Substitutions in a nanobody against citrate lyase acyl carrier protein

Target, citrate lyase acyl carrier protein from Bacillota: MNRPIKTGSAGTLESNDCLVTIEVNSDDSVIIHLESVVKARFGKQIELTIKETCEQLNLVGAIVSVNDKGALDFTIKARVETAVKRSL

Starting nanobody, numbered sequentially along the chain: QVQLQESGGGLVQAGGSLRLSCAASGGTDDLSTMAWFRQAPGKAREFAAGIEYLDGSTDYEDSVKGRFTISRDNAKNTMYLQMNSLKPEDTAVYYCAAGDLISWGRFGGNSHFDYWGKGTQVTVSS

Predicted starting complex, target first:
């Protein structure tokens, strides 16, 4: 299981990118905070991508903040993966 | 603002079954997680079962696994707890709880639940 010990981040707030920040949570739960320029239409799809990525990484005890500026699902996955690695 | 109303509680003999319902109204489009908690006389409130709306993932306290089933009807904004093979130790006030944030993992003592019902009494006689 992968538990953050520090804040990690990846990505940018530029068009077609997203900024992902992983913070330590006080318990074992994982919480997602999503902001997205396409949240109204694609927010649930983006949240599912984030959740599935975190589960594949065996992430526990994290607050996952994603600020999306129109990133493709592959980009969101890559930024989440990198931010998680940087939080360990 | 979200309001939660429990129903279905009552008195039942050991070995029997009950189905609890929790109807959610007001602002429900933002709900992401719902759960049942229970509080036996003289004890702390404890997690019993939870369901997460994004992909339907469920979690159960070990003492109720195999006997309780949580489910929901998205069309009616209603969550259910089917309780089978009831035991006297299942006697408690059962509370419906709901939260706005996507979260998963064990939820006992967790502050993710912003909305709570008033509870419904379940009494299991021997």
């Amino acid at each position: 299981m992968n538990r953050p010990i520090k804040t990690g981040s990846a990505g940018t707030l530029e068009s077609n990118d997203c900024l992902v920040t992983i913070e330590v949570n006080s318990d074992d739960s994982v919480i997602i905070h999503l902001e997205s320029v396409v949240k109204a239409r694609f927010g649930k799809q983006i949240e599912l991508t984030i959740k599935e990525t975190c589960e594949q990484l065996n992430l526990v005890g994290a607050i996952v903040s994603v600020n999306d500026k129109g990133a493709l699902d592959f980009t969101i996955k890559a930024r989440v993966e990198t931010a998680v690695k940087r939080s360990l | 603002q979200v309001q939660l109303q429990e129903s279905g509680g009552g008195l039942v003999q050991a070995g029997g079954s009950l189905r609890l319902s929790c109807a959610a109204s007001g602002g429900t489009d933002d709900l992401s997680t719902m759960a049942w908690f229970r509080q036996a006389p003289g004890k702390a409130r404890e997690f019993a079962a939870g369901i997460e709306y994004l992909d339907g993932s469920t979690d159960y306290e070990d003492s109720v696994k195999g006997r309780f089933t949580i489910s929901r009807d998205n069309a009616k904004n209603t969550m259910y707890l089917q309780m089978n093979s009831l035991k006297p130790e299942d006697t408690a006030v059962y509370y419906c709880a709901a939260g706005d944030l996507i979260s998963w993992g064990r939820f006992g003592g967790n502050s993710h639940f912003d909305y709570w019902g008033k509870g419904t009494q379940v009494t299991v006689s021997s």

Nothing here comes from a binding experiment; every structure and every outcome is a computed prediction.

1. The first design changed D to S at position 55, in the binder's CDR2. The variant's predicted affinity for the target decreased. Neither it nor the starting nanobody could be placed on the target with confidence, so there were no contacts to explain the drop. The substitution removed a negative charge and shortened the side chain, but either could have been responsible. The starting sequence remained the working design.

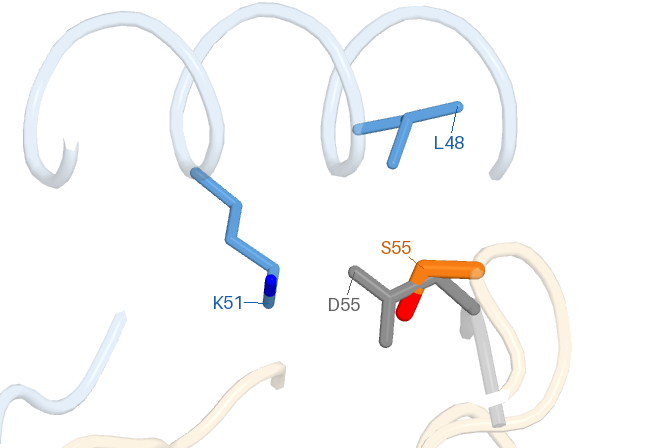
D to S at binder position 55 near target L48 and K51, with the old side chain in gray, the new one in orange and the target's residues in blue. Here and below, any dashes link polar atoms that lie close in one sampled model; only those that persist from model to model count as bonds in the text.

2. This design changed W to V at position 104, in CDR3. The predicted effect was stronger binding. Where the tryptophan version had no reliable pose, V104 made a backbone-to-backbone hydrogen bond with target V30 and packed against target V30, I32 and K51. Valine is compact and β-branched, and it favors the extended backbone needed to pair with a strand such as the one carrying V30. Presumably it fitted a spot where the large indole ring could not. This became the working design.

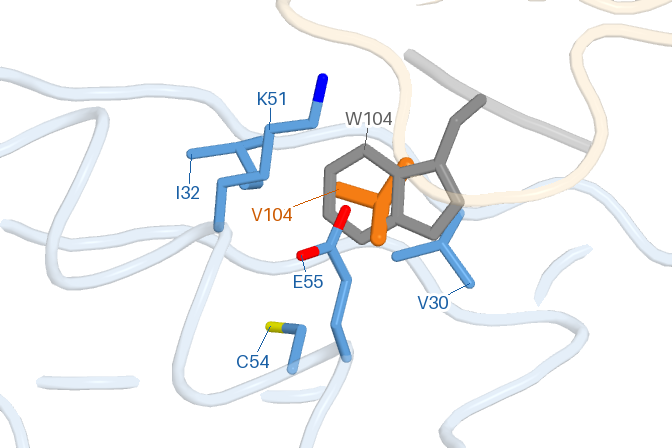
W to V at binder position 104, with target V30, I32, K51, C54 and E55.

3. Next came L to Y at position 54, in CDR2. After this substitution, the binder was predicted to hold the target far more loosely than the working design did. L54 had rested on K44, E47 and L48 of a target helix, where a leucine can meet both another leucine and the hydrocarbon stems of charged side chains. With tyrosine, the complex no longer had a dependable pose. A long, rigid ring with a polar tip may simply have been the wrong shape for that surface. The leucine stayed.

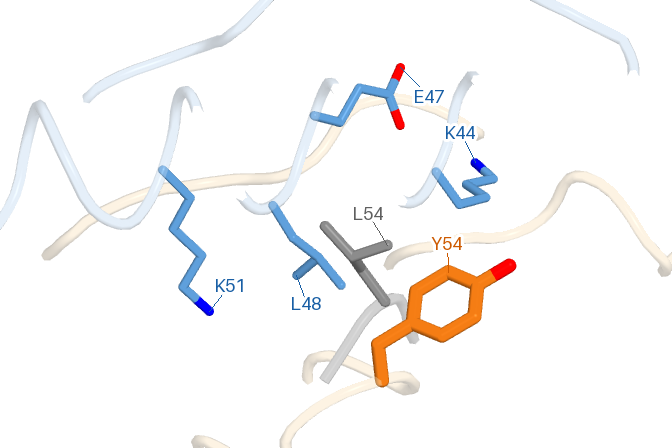
L to Y at binder position 54, with target K44, E47, L48 and K51.

4. This design changed E to W at position 52, also in CDR2. The computed comparison placed it below the working design. E52 had only grazed target K51, yet with tryptophan no convincing binding mode was found. So light a contact does not explain much by itself. Plausibly the loss of an acid near the lysine mattered, or the added bulk disturbed the loop, or both. The substitution was dropped.

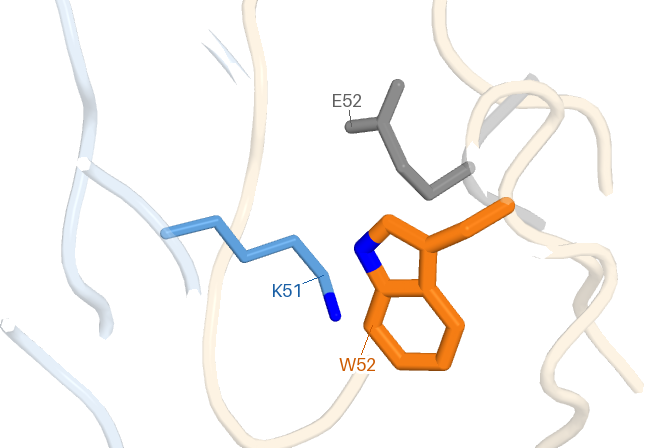
E to W at binder position 52, with target K51.

5. Two substitutions came together here: L to V at position 54 in CDR2, and G to N at position 108 in CDR3. Introducing them was predicted to leave binding about as it was. The shorter V54 still packed on target L48 but no longer on K44 or E47. G108 had made a backbone hydrogen bond to target S29, whereas N108 had no lasting contact. Elsewhere, binder L31 (through its backbone) and S32 gained hydrogen bonds to target K44, and binder E52 formed a salt bridge with K51. Against that, binder S103 lost its backbone hydrogen bond to K51, and V104 came off target I32. The gains and losses may have cancelled, though the two substitutions could not be judged separately. Neither was kept.

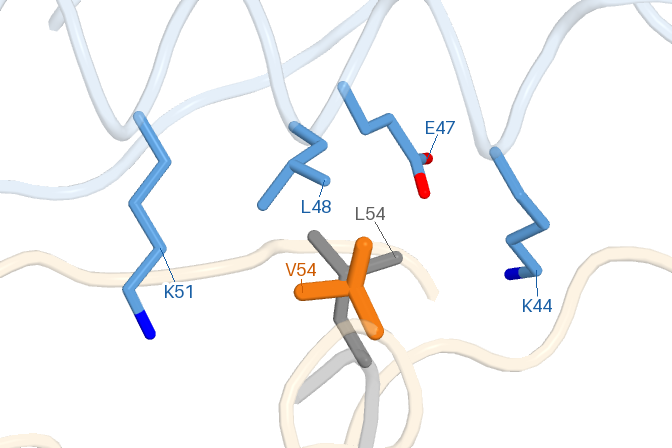
L to V at binder position 54, with target K44, E47, L48 and K51.

6. This design paired R to D at position 106 with S to R at position 111, both in CDR3. Its predicted affinity for the target fell sharply. R106 had been in light contact with target S29 and V30, and S111 had no consistent partner; with both replaced, the pose became uncertain. An aspartate at 106 could have been repelled by D27 in the nearby target loop, and an arginine at 111 could have disturbed the shape of CDR3. The blame could not be assigned to either alone, and the working design was unchanged.

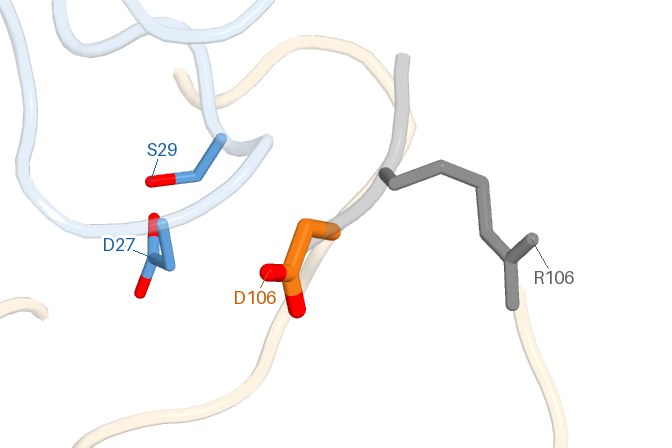
R to D at binder position 106, with target D27 and S29.

7. Here the substitution was I to S at position 102, in CDR3. The expected result was much weaker binding. I102 had done two jobs: its backbone hydrogen-bonded to the backbone of target I32, and it packed against I32 and E47, spanning strand and helix. The serine variant had no trustworthy pose. Serine can make the same backbone bond in principle, so the likelier problem was losing the hydrophobic side chain that held that bond in place. The isoleucine was retained.

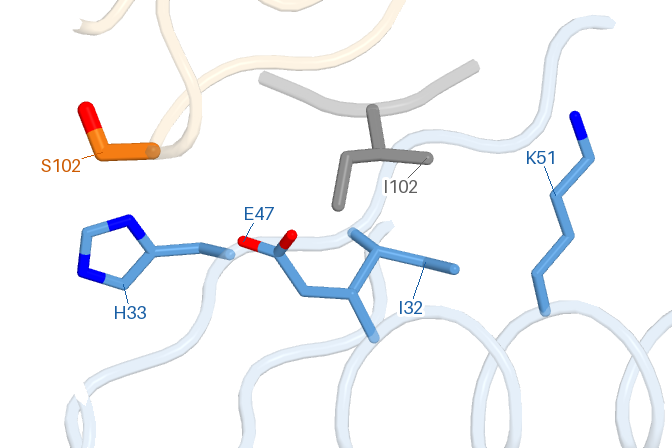
I to S at binder position 102, with the variant laid onto the earlier design's pose beside target I32, H33, E47 and K51.

8. The same site was changed again, I to N at position 102. With asparagine, the modelled binder gripped the target far more loosely than the working design. The backbone pairing with target I32 and the packing on I32 and E47 again gave way to an unsettled pose. Asparagine is much closer to isoleucine in size than serine is, so partly restoring the volume did not help. Together, the two designs suggested that this position needed a nonpolar side chain, perhaps also one that favors a strand. I102 stayed.

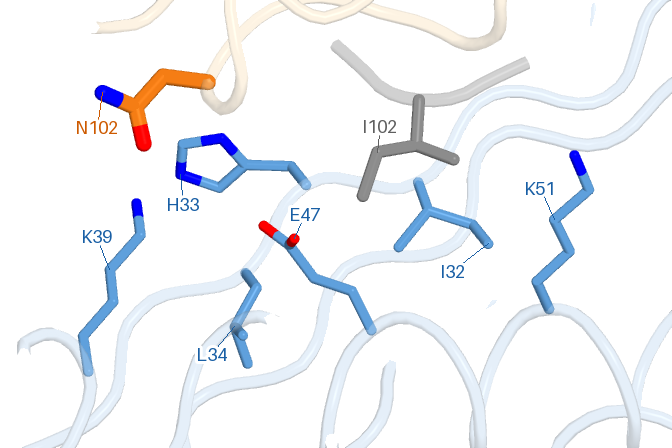
I to N at binder position 102, with the variant laid onto the earlier design's pose beside target I32, H33, L34, K39, E47 and K51.

9. This design combined L to A at position 101 with H to Y at position 112, both in CDR3. The prediction put it above the working design. L101 had packed on target I31 and H33, while the small A101 only brushed I31, I32 and H33. Y112 packed on target I31, as the histidine had. Binder E52 gained a salt bridge with target K51. Binder D55 stopped packing on K51 but also lost its proximity to target E55, a like charge, and V104 lost its packing on target I32. The improvement may have owed something to that better arrangement of charges, or to tyrosine's larger ring against I31, but neither substitution was tested alone. Both went into the working design.

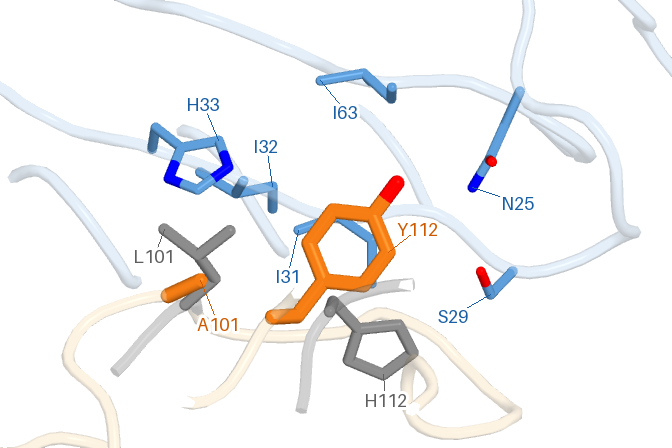
L to A at binder position 101 and H to Y at 112, with target N25, S29, I31, I32, H33 and I63.

10. Next was S to T at position 57, in CDR2. Introducing it lowered predicted binding. S57 had hydrogen-bonded to target K51, whereas T57 made only marginal contact with it. Threonine keeps the hydroxyl, but its extra methyl group may have made that hydroxyl harder to aim at the lysine. New packing of binder A101 on target H33 and of I102 on K51 apparently did not compensate. The working design kept its serine.

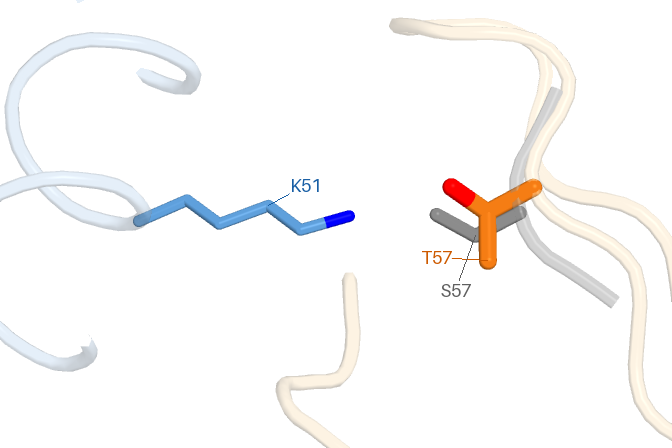
S to T at binder position 57, with target K51.

11. This design changed S to I at position 103, in CDR3. The variant's computed affinity for the target increased greatly. S103 had made a backbone hydrogen bond to target K51; I103 instead packed on target I31. Binder A101 also gained packing on target H33, and R106 gained a backbone hydrogen bond to target S29. Side chains alternate along a strand, so with I102 and V104 facing target I32 and V30, position 103 was well placed to meet I31 on the other face. Isoleucine probably both covered that hydrophobic residue and stiffened the extended stretch of CDR3. It was carried forward.

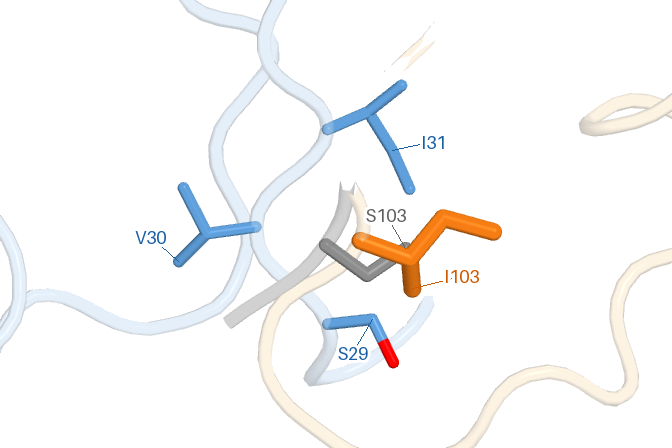
S to I at binder position 103, with target S29, V30 and I31.

12. Two CDR2 substitutions followed: L to I at position 54 and S to T at position 57. Their expected effect was to strengthen binding. I54 packed on target K44, E47 and L48, just as leucine had, and binder I102 gained packing on K51. By this point S57 was only grazing target K51, and T57 did the same. Unlike in design 10, there was no hydrogen bond for threonine to lose, which may be why it was tolerated. Isoleucine might have fitted the helix more snugly, but the contacts did not show which substitution helped. The pair joined the working design.

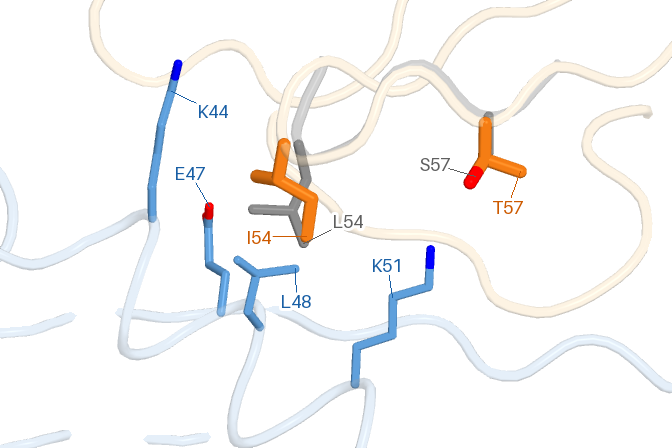
L to I at binder position 54 and S to T at 57, with target K44, E47, L48 and K51.

13. This design changed D to S at position 30, in CDR1. Afterwards the binder was expected to hold the target about as tightly as the working design. D30 had formed a salt bridge with target K39, while S30 made only faint contact with it. A salt bridge exposed to water often contributes little, because both charges are well solvated without it, and that may have been the case here. The aspartate stayed.

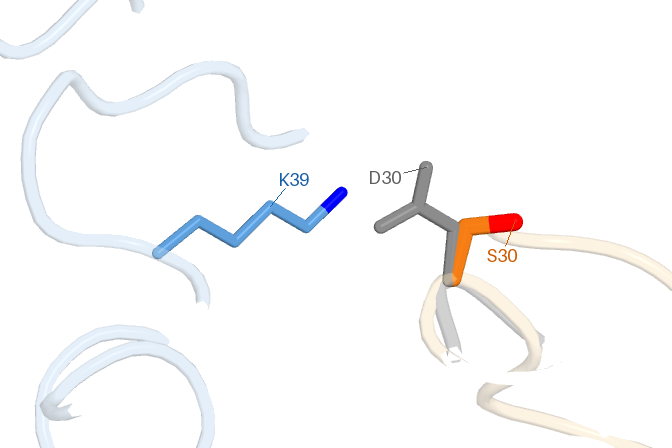
D to S at binder position 30, with target K39.

14. The next substitution was F to M at position 107, in CDR3. In the calculations it came out level with the working design. Neither phenylalanine nor methionine had a persistent contact with the target, which fitted the neutral result. Two contacts with target K51 did disappear, the salt bridge from binder E52 and the packing from I102, without an evident cost. The substitution was not adopted.

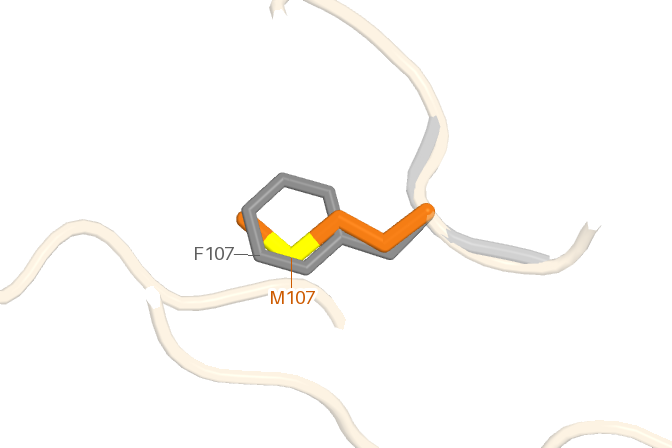
F to M at binder position 107, with no target residue close enough to be drawn.

15. This design changed D to L at position 55, in CDR2. Introducing leucine cut predicted binding substantially. In the working design, D55 formed a salt bridge with target K51. L55 packed on L48 and K51 instead, but binder I54 lost its packing on target L48, I102 on K51, and V104 on V30. Leucine seemed to compete with its neighbor for L48 and to unsettle CDR3 as well. Since serine had also done worse here in design 1, the negative charge probably mattered. D55 was retained.

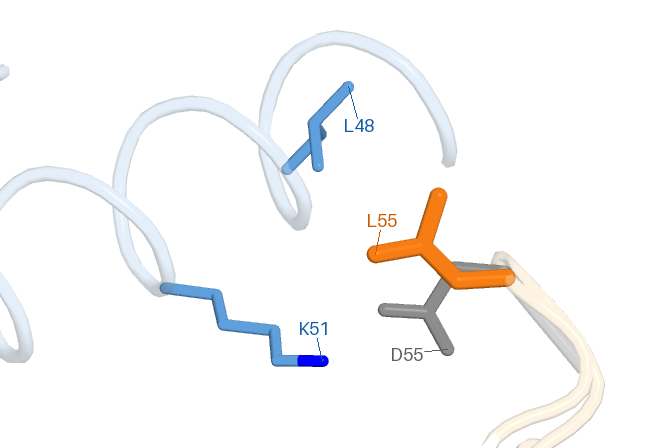
D to L at binder position 55, with target L48 and K51.

16. This design changed I to W at position 54, in CDR2. The variant's predicted affinity dropped steeply. I54 had packed on target K44, E47 and L48, but W54 reached only K44. Like tyrosine in design 3, the large aromatic side chain appeared unable to sit on a helical patch that accepted leucine, isoleucine and valine. The working design kept I54.

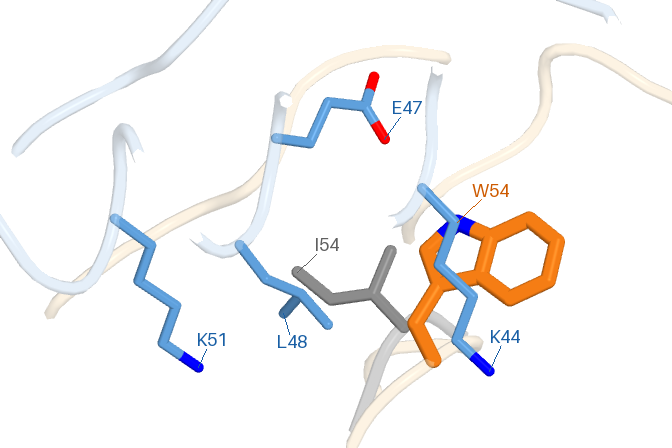
I to W at binder position 54, with target K44, E47, L48 and K51.

The best design overall was the one from design 12, which had a confidently modelled interface and was predicted to bind far better than the start. It carried six substitutions: L to I at position 54, S to T at 57, L to A at 101, S to I at 103, W to V at 104 and H to Y at 112.

Final sequence: QVQLQESGGGLVQAGGSLRLSCAASGGTDDLSTMAWFRQAPGKAREFAAGIEYIDGTTDYEDSVKGRFTISRDNAKNTMYLQMNSLKPEDTAVYYCAAGDAIIVGRFGGNSYFDYWGKGTQVTVSS

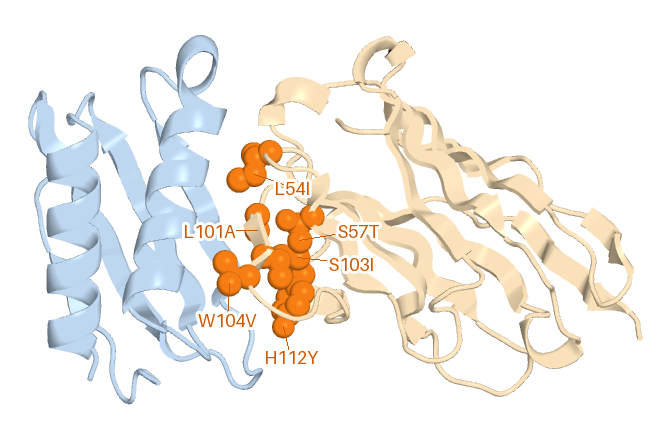
The whole final complex, with the target in pale blue, the binder in pale orange and the side chains that differ from the start as orange spheres.

Above all, the predictions favored a CDR3 that paired with the target strand from V30 to I32, using β-branched hydrophobic residues at binder positions 102 to 104. I102 and V104 supplied the backbone hydrogen bonds and also packed on target K51, while I103 covered target I31. Beside them, the backbone of binder R106 bonded to target S29, and Y112 hydrogen-bonded to target D27 and packed on D27, S29 and I31, although the tyrosine's own contribution was never isolated.

On the target helix, the predictions favored a medium-sized aliphatic residue at binder position 54 against K44, E47 and L48, with acids at 52 and 55 facing K51. Binder S32 added a hydrogen bond to target E47. The salt bridge from binder D30 to target K39 looked dispensable, and position 107 accepted methionine as readily as phenylalanine. The things to avoid, by these predictions, were large aromatics at 52, 54 or 104, small polar residues at 102 or 103, loss of the acid at 55, and the combination of D106 with R111.